# Editing a minibinder against UPF0102 protein FHR99_001325

Target, UPF0102 protein FHR99_001325: MRRKATAANRTQFGNFVEEQTCRWLTQQGVHILERNFRCRSGEIDIIGRHRGFLVFIEVRFRRSNRYGGAAASVDARKQLKLAKAAQFFLLRHRALQNAACRFDVIAVSGKNVQPGSDQLEFDWHRAAFSLDDISHAF

Starting binder: MKDKEEAFKKFIKESQAYIKSIKENGNDEELRKKFIKKAKEILKPFSNSPKNDEIPASFKFRIQLFIIRLKTKAKD

This is the structural model for those sequences.
Amino acid sequence: MRRKATAANRTQFGNFVEEQTCRWLTQQGVHILERNFRCRSGEIDIIGRHRGFLVFIEVRFRRSNRYGGAAASVDARKQLKLAKAAQFFLLRHRALQNAACRFDVIAVSGKNVQPGSDQLEFDWHRAAFSLDDISHAF
Amino acid sequence: MKDKEEAFKKFIKESQAYIKSIKENGNDEELRKKFIKKAKEILKPFSNSPKNDEIPASFKFRIQLFIIRLKTKAKD
């Protein structure tokens, strides 16, 4: 990681949160397959395997605020983009064509969090939404 | 089991061909209608007794992704 600078600090913070999330997921028994998968239809923050599932994971950072409020809910448009990106990933990875799949959300929170801090909290919403939810919205 | 696997493979192959054709030729309502017809024929063995013939989760997930793609393409 480079020294201080400019707008790189904001990118550095996002990278820090994602890195800590991957470490935490590994401790929870997730095998990380890919990070920051991008295609024209959308992107997926983390792709992993957990208990026989291929898991498409969205990471959301939230302020520590009220009483937990609405967890890191993902709106229907973002859900659609995640689904389209997942489809593209599966088409490119034939070895995974028989894997059971799901979408998870990790809500990450903390006060005064900065690179090098270990003060992140992780709230893991397994199967946070389904393709049925997306089909109903559209 | 083997009938379901063959149907799944055929559905994946046809889905890949459809996506390729859209990329090369752009959206075409006639092409979409042809693909829907083929998909219905391929999936016909699953429509009569879905309760007794459980569809593998991976197969159901991919069929649902296809349906979502068709629905959202219709809005273009």
């Amino acid at each position: 990681m480079r020294r201080k600078a400019t707008a790189a600090n904001r990118t550095q913070f996002g990278n820090f949160v994602e890195e800590q999330t991957c470490r935490w997921l590994t401790q929870q028994g997730v095998h990380i397959l890919e990070r920051n998968f991008r295609c024209r239809s959308g992107e997926i923050d983390i792709i992993g395997r957990h208990r026989g599932f291929l898991v498409f994971i969205e990471v959301r950072f939230r302020r520590s605020n009220r009483y937990g409020g609405a967890a890191a809910s993902v709106d229907a448009r973002k859900q659609l983009k995640l689904a389209k990106a997942a489809q593209f990933f599966l088409l490119r990875h034939r070895a995974l064509q028989n894997a059971a799949c799901r979408f998870d959300v990790i809500a990450v929170s903390g006060k005064n969090v900065q690179p090098g801090s270990d003060q992140l909290e992780f709230d893991w919403h397994r199967a946070a939404f389904s393709l049925d939810d997306i089909s109903h919205a559209f | 089991m083997k009938d379901k696997e063959e149907a799944f493979k055929k559905f994946i192959k046809e889905s890949q061909a459809y996506i390729k054709s859209i990329k090369e030729n752009g959206n075409d309502e006639e092409l979409r209608k042809k693909f829907i017809k083929k998909a219905k024929e391929i999936l016909k063995p699953f429509s009569n007794s879905p309760k007794n013939d459980e569809i593998p989760a991976s197969f159901k997930f991919r069929i649902q992704l296809f349906i979502i793609r068709l629905k959202t393409k219709a809005k273009d």

All structures and binding effects here are computed by a model, not measured.

## Trial 1: L65I

What happens when binder L65, in helix 3, becomes isoleucine?

Prediction: The edit underperforms the starting design in silico. Neither design is placed reliably on the target, so contacts cannot explain the difference. The start remains the running best.

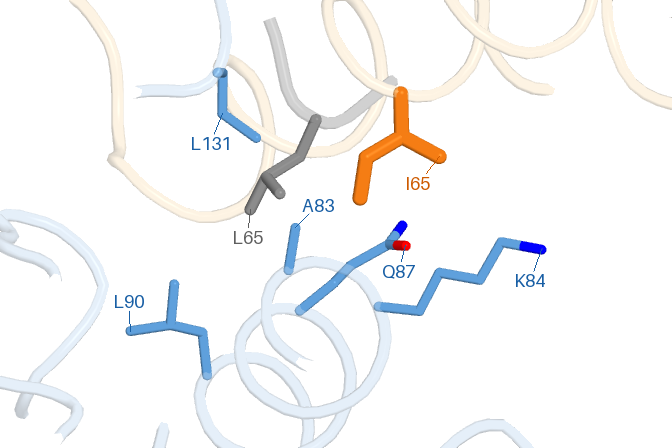
L65I near target A83, Q87 and L131, with the old side chain gray, the new one orange and target residues blue. These views use one predicted model apiece and draw its polar contacts as dashes; only those that persist from model to model count as bonds in the text.

## Trial 2: F61L+L65Q

How does helix 3 fare with a smaller side chain at 61 and a polar one at 65?

Prediction: The pair is predicted to be deleterious and is dropped. Both edits reduce hydrophobic surface, which may matter, but again there is no dependable binding geometry to inspect.

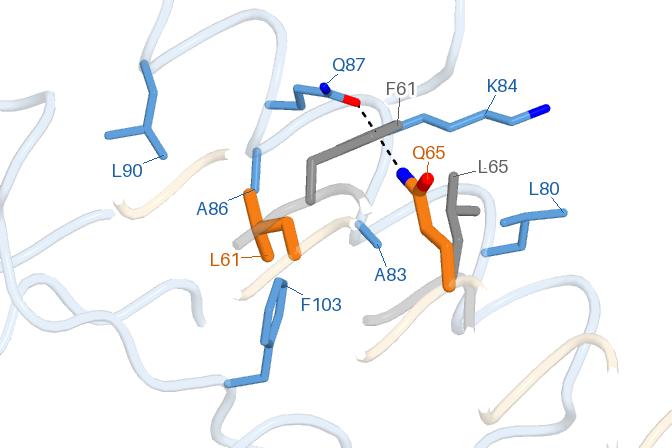
F61L+L65Q near target A83, Q87, L90 and F103, with the old binder laid onto the new pose.

## Trial 3: S58G+F66V

What follows from shrinking two side chains in helix 3?

Prediction: This variant outperforms the start in silico and becomes the running best. The binder now takes a credible position, with G58 grazing target Q97, N98 and A99, and V66 grazing target Q87. Less bulk may let the helix settle against the target, though neither edit can be credited alone.

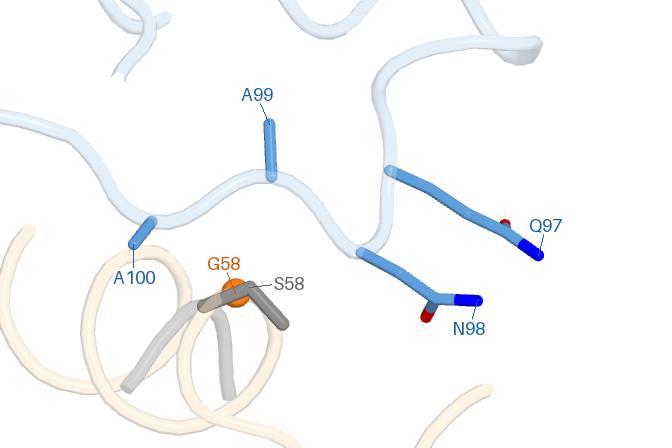
S58G beside target Q97, N98, A99 and A100.

## Trial 4: F61Y+L65E

What if binder position 61 gains a hydroxyl and 65 a negative charge?

Prediction: The variant underperforms by a wide margin in silico. In the running best, binder F61 nestles among target F56, L90, C101, F103 and L131, while binder L65 meets target A83, Q87 and L131. The variant has no reliable placement, plausibly because burying polar groups in this largely hydrophobic patch is costly.

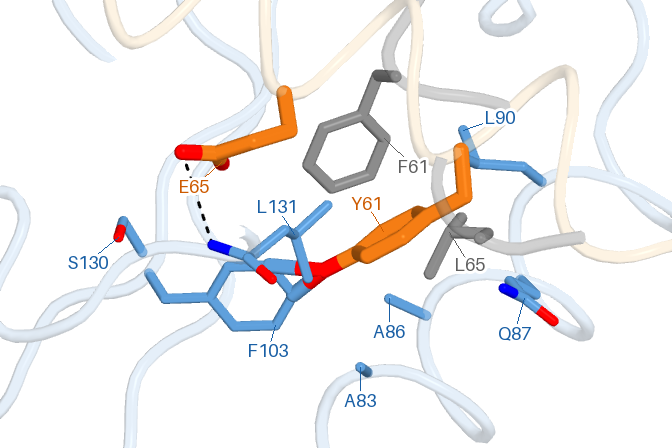
F61Y+L65E among target A83, Q87, L90, F103 and L131.

## Trial 5: Q64L+L65Y

How do leucine and tyrosine fare midway along helix 3?

Prediction: Together they are predicted to be deleterious. Binder Q64 lies against target L131 and hydrogen-bonds to target D132, a bond leucine's side chain cannot make. Tyrosine may also crowd the space binder L65 fills, but the variant's placement is too uncertain to tell.

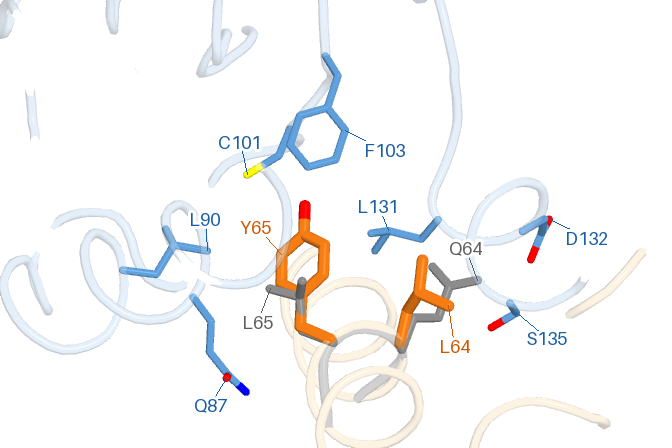
Q64L+L65Y near target Q87, L131 and D132, with the variant laid onto the earlier design's pose.

## Trial 6: A57G+F59H

What comes of glycine and histidine near the start of helix 3?

Prediction: The pair is predicted to be neutral and is not kept. Binder A57 rests on target A100, whereas glycine only skims target Q97 through A100. Either ring at binder position 59 merely brushes target N98, and binder K71 gains contact with target F138.

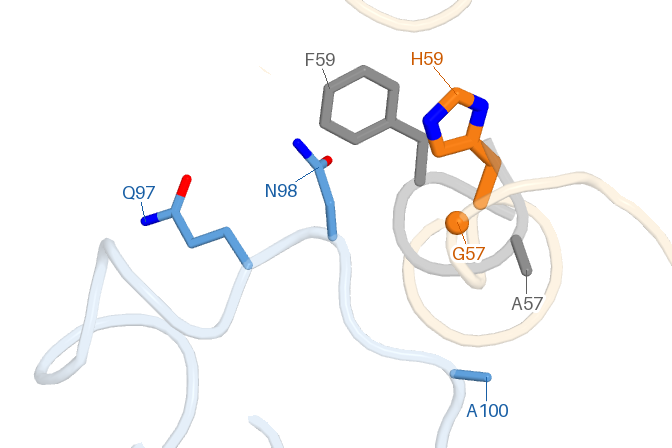
A57G+F59H beside target Q97, N98 and A100.

## Trial 7: K71A

Does shortening binder K71, late in helix 3, matter?

Prediction: The variant performs about like the running best in silico and is not adopted. Lysine only grazes target S135 and F138, while alanine sits against F138. Elsewhere, gains and losses may cancel: binder K60 gains a salt bridge to target D132, for example, while binder A57 leaves target A100.

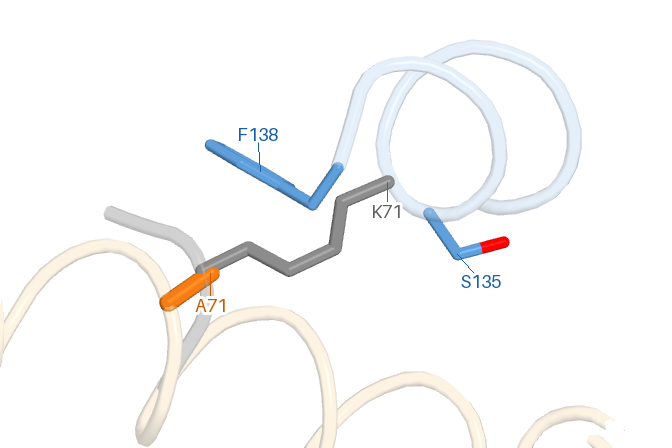
K71A beside target S135 and F138.

## Trial 8: F61M+R62Y

What if helix 3 loses a ring at 61 and gains one at 62?

Prediction: A strongly deleterious effect is predicted. The edits replace both the binder ring in the target's hydrophobic patch and the arginine lying along target L90 and Q97. Either loss could explain why the variant no longer docks convincingly.

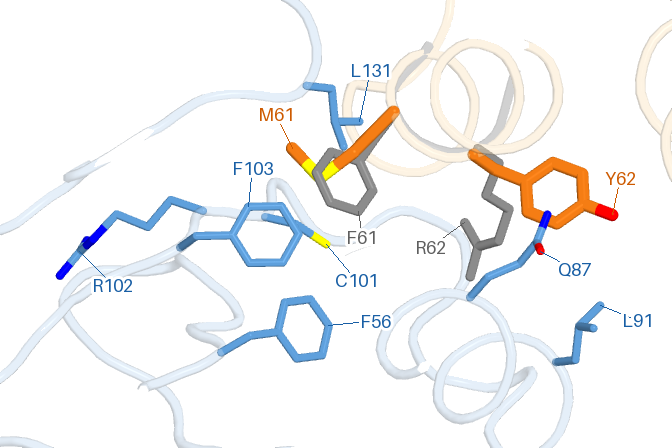
F61M+R62Y near target F56, Q87, F103 and L131, with the variant laid onto the earlier design's pose.

## Trial 9: R62A

What does trimming binder R62 alone do?

Prediction: Alanine underperforms in silico, and the placement becomes uncertain. This isolates a contribution from arginine, probably through its long reach to target L90 and Q97.

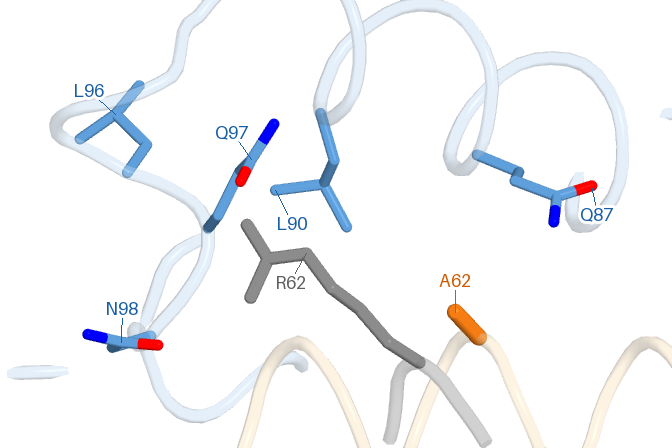
R62A near target Q87, L90 and Q97.

## Trial 10: G58N+R69Y

How does helix 3 respond to asparagine at 58 and tyrosine at 69?

Prediction: The combination is predicted to be neutral, so the running best stands. Binder N58 hydrogen-bonds to the backbone of target N98 and contacts target A100. Binder R69 lies against target K84 and Q87 and hydrogen-bonds to the latter, whereas tyrosine scarcely reaches Q87. The gain may offset the loss.

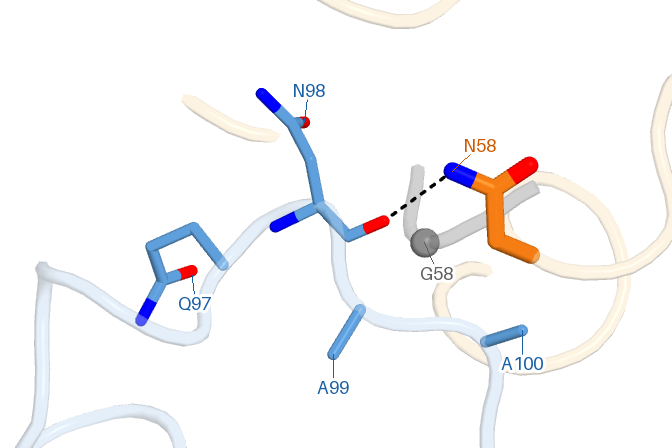
G58N beside target Q97, N98, A99 and A100.

## Trial 11: A57I+D76E

What results from enlarging binder A57 and lengthening the binder's terminal acid?

Prediction: The variant underperforms in silico. Isoleucine keeps alanine's contact with target A100, and E76 forms a salt bridge to target K84 where aspartate had no steady partner. These contacts do not explain the decline.

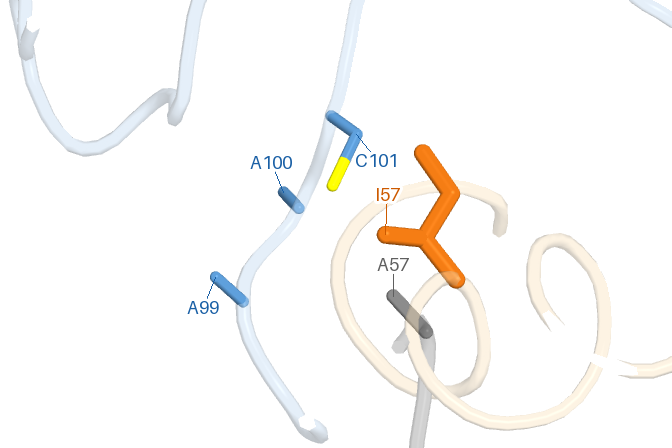
A57I beside target A99, A100 and C101.

## Trial 12: E30K+R69F

What about a charge reversal in helix 2 together with phenylalanine at 69?

Prediction: This design far outperforms the running best in silico and replaces it. Binder F69 gives up arginine's hydrogen bond and lies against target Q87 and F88. The binder shifts, bringing its helix 1 residues F8, I12 and Q16 to target N98, Q97 and Q87, respectively. Binder position 30 has no steady contact before or after, so aromatic packing is the likelier cause, although the edits are not tested separately.

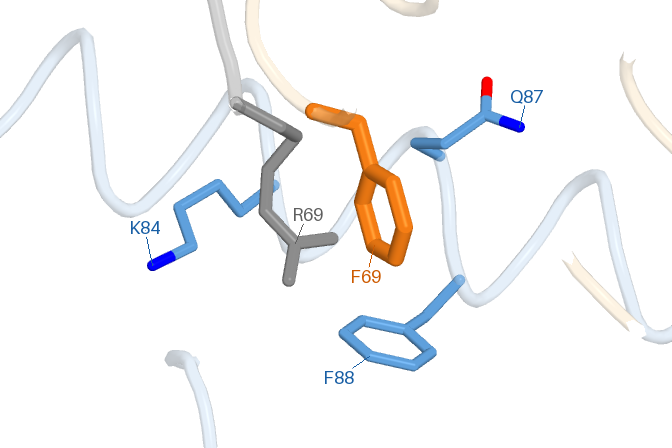
R69F beside target K84, Q87 and F88.

## Trial 13: F8N+K71H

How do asparagine in helix 1 and histidine in helix 3 fare?

Prediction: They are predicted to be strongly deleterious. Binder H71 preserves lysine's packing and backbone hydrogen bond with target F138, but binder N8 loses the ring's contact with target N98. The binder shifts, and its I12 and Q16 lose contacts too, suggesting that helix 1 has lost support.

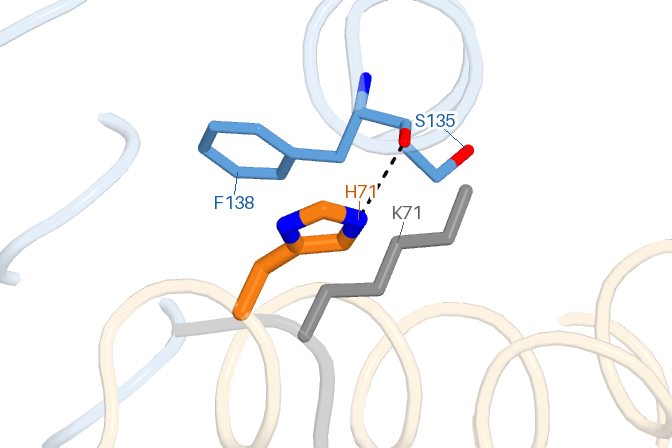
K71H beside target S135 and F138.

## Trial 14: G58H+T72L

What does added bulk toward both ends of helix 3 do?

Prediction: The variant underperforms badly in silico. In the running best, binder G58 shares a backbone-to-backbone hydrogen bond with the target strand at C101. Histidine contacts target A100 instead, and binder I55 leaves target G52, F53 and A100. Binder L72 keeps threonine's contacts with target L80 and K84 but loses F138. Either end could be responsible.

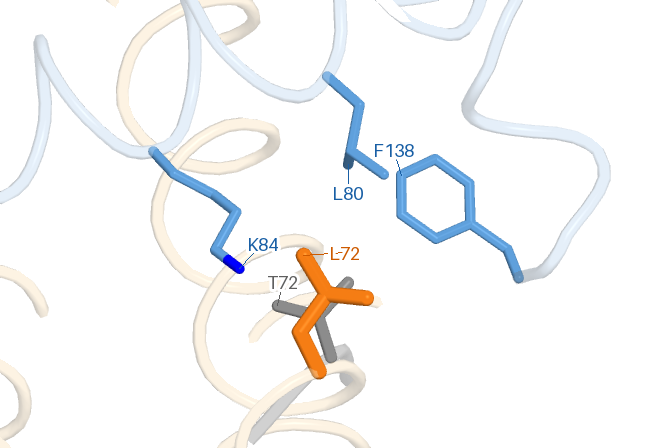
T72L beside target L80, K84 and F138.

## Trial 15: F69S+T72L

What if the same leucine accompanies serine at 69?

Prediction: This pair is also predicted to be highly deleterious. Binder S69 hydrogen-bonds to target Q87 but lacks the ring's contact with target F88, and binder L72 loses target K84. Helix 1 contacts fall away as the binder shifts. The missing ring is a plausible cause, but T72L appears in this decline and the previous one.

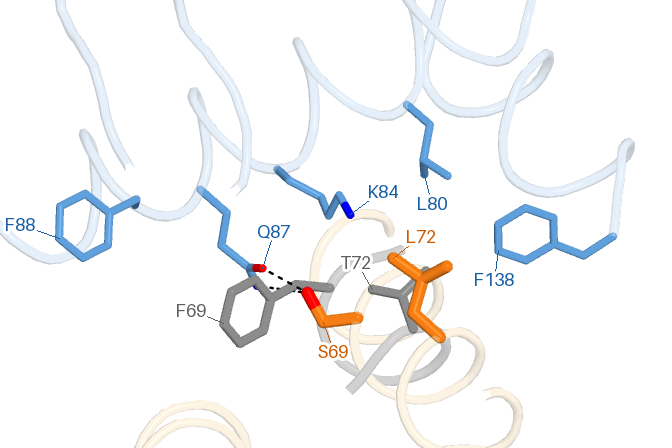
F69S+T72L near target L80, K84, Q87, F88 and F138.

## Trial 16: E54Q+R62N

What happens when amides replace binder E54, in a loop, and R62?

Prediction: In silico, the variant greatly underperforms. Binder E54 has only a faint contact with target F53 to lose. Binder R62, however, lies against target L90 and C101 and hydrogen-bonds to target Q87 and the Q97 backbone. The shorter asparagine hardly reaches this site, and the binder shifts. Given R62A, losing arginine is the likely cause.

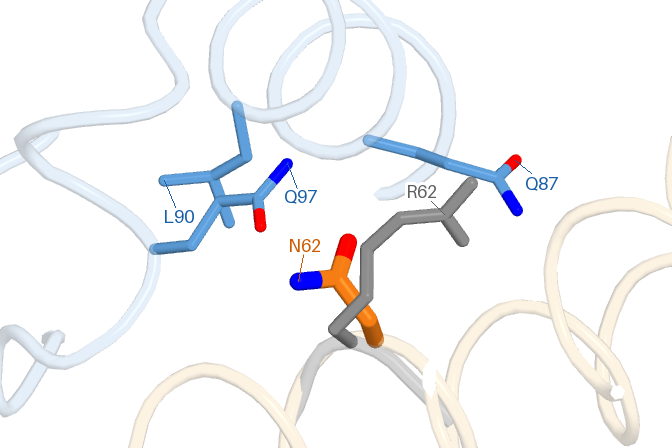
R62N near target Q87, L90 and Q97, with the old binder laid onto the new pose.

## Trial 17: F59H

How does histidine at binder position 59 fare on its own?

Prediction: The edit is predicted to be beneficial and is kept. Both rings rest on target A100, and binder Q16 loses its contacts with target Q97, so the contacts do not explain the gain. The neutral result in trial 6 included A57G and came before the binder shifted.

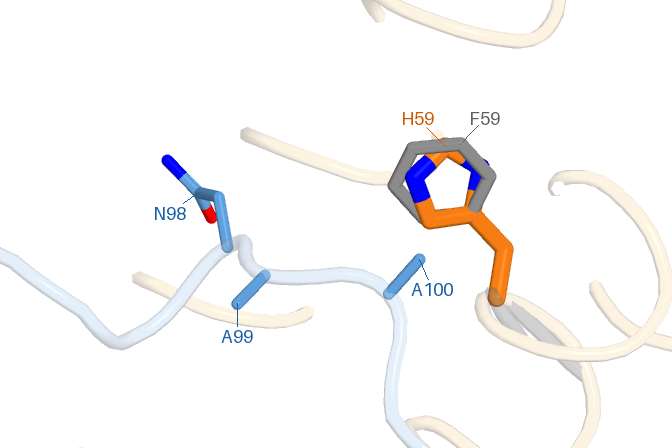
F59H beside target N98, A99 and A100.

## The best design: E30K+S58G+F59H+F66V+R69F

The overall best far outperforms the start in silico and has a confidently modelled interface.

Final binder: MKDKEEAFKKFIKESQAYIKSIKENGNDEKLRKKFIKKAKEILKPFSNSPKNDEIPAGHKFRIQLVIIFLKTKAKD

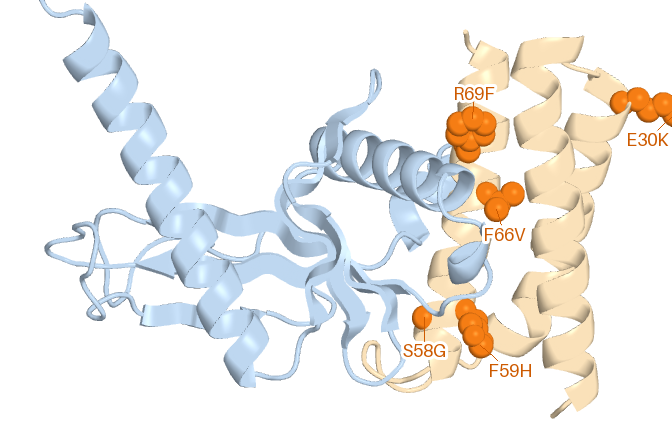
The final complex, with the target pale blue, the binder pale orange and side chains that differ from the start as orange spheres.

## What this target wants from a binder

The predictions favor a hydrophobic face on helix 3. Binder F61 meets target C101, R102, F103 and L131, binder L65 and I68 cover target A83 and L131, and binder F69 reaches target F88. Phenylalanine is the best-supported choice at 69, since tyrosine, paired with G58N, brings no gain.

Around that face, they favor polar side chains that reach their partners: binder R62 to target Q87 and the Q97 backbone, and binder K60 and Q64 to target D132. Glycine at 58 lets the binder backbone meet target C101, with histidine preferred at 59. Helix 1 adds support through binder F8, I12 and Q16, while binder T72 contacts target K84 and F138.

The predictions disfavor shortening binder R62 or replacing L65, even with isoleucine. Replacing binder F8, F61, Q64 or T72, or putting histidine at 58 or serine at 69, also looks unfavorable, although that evidence comes only from paired edits.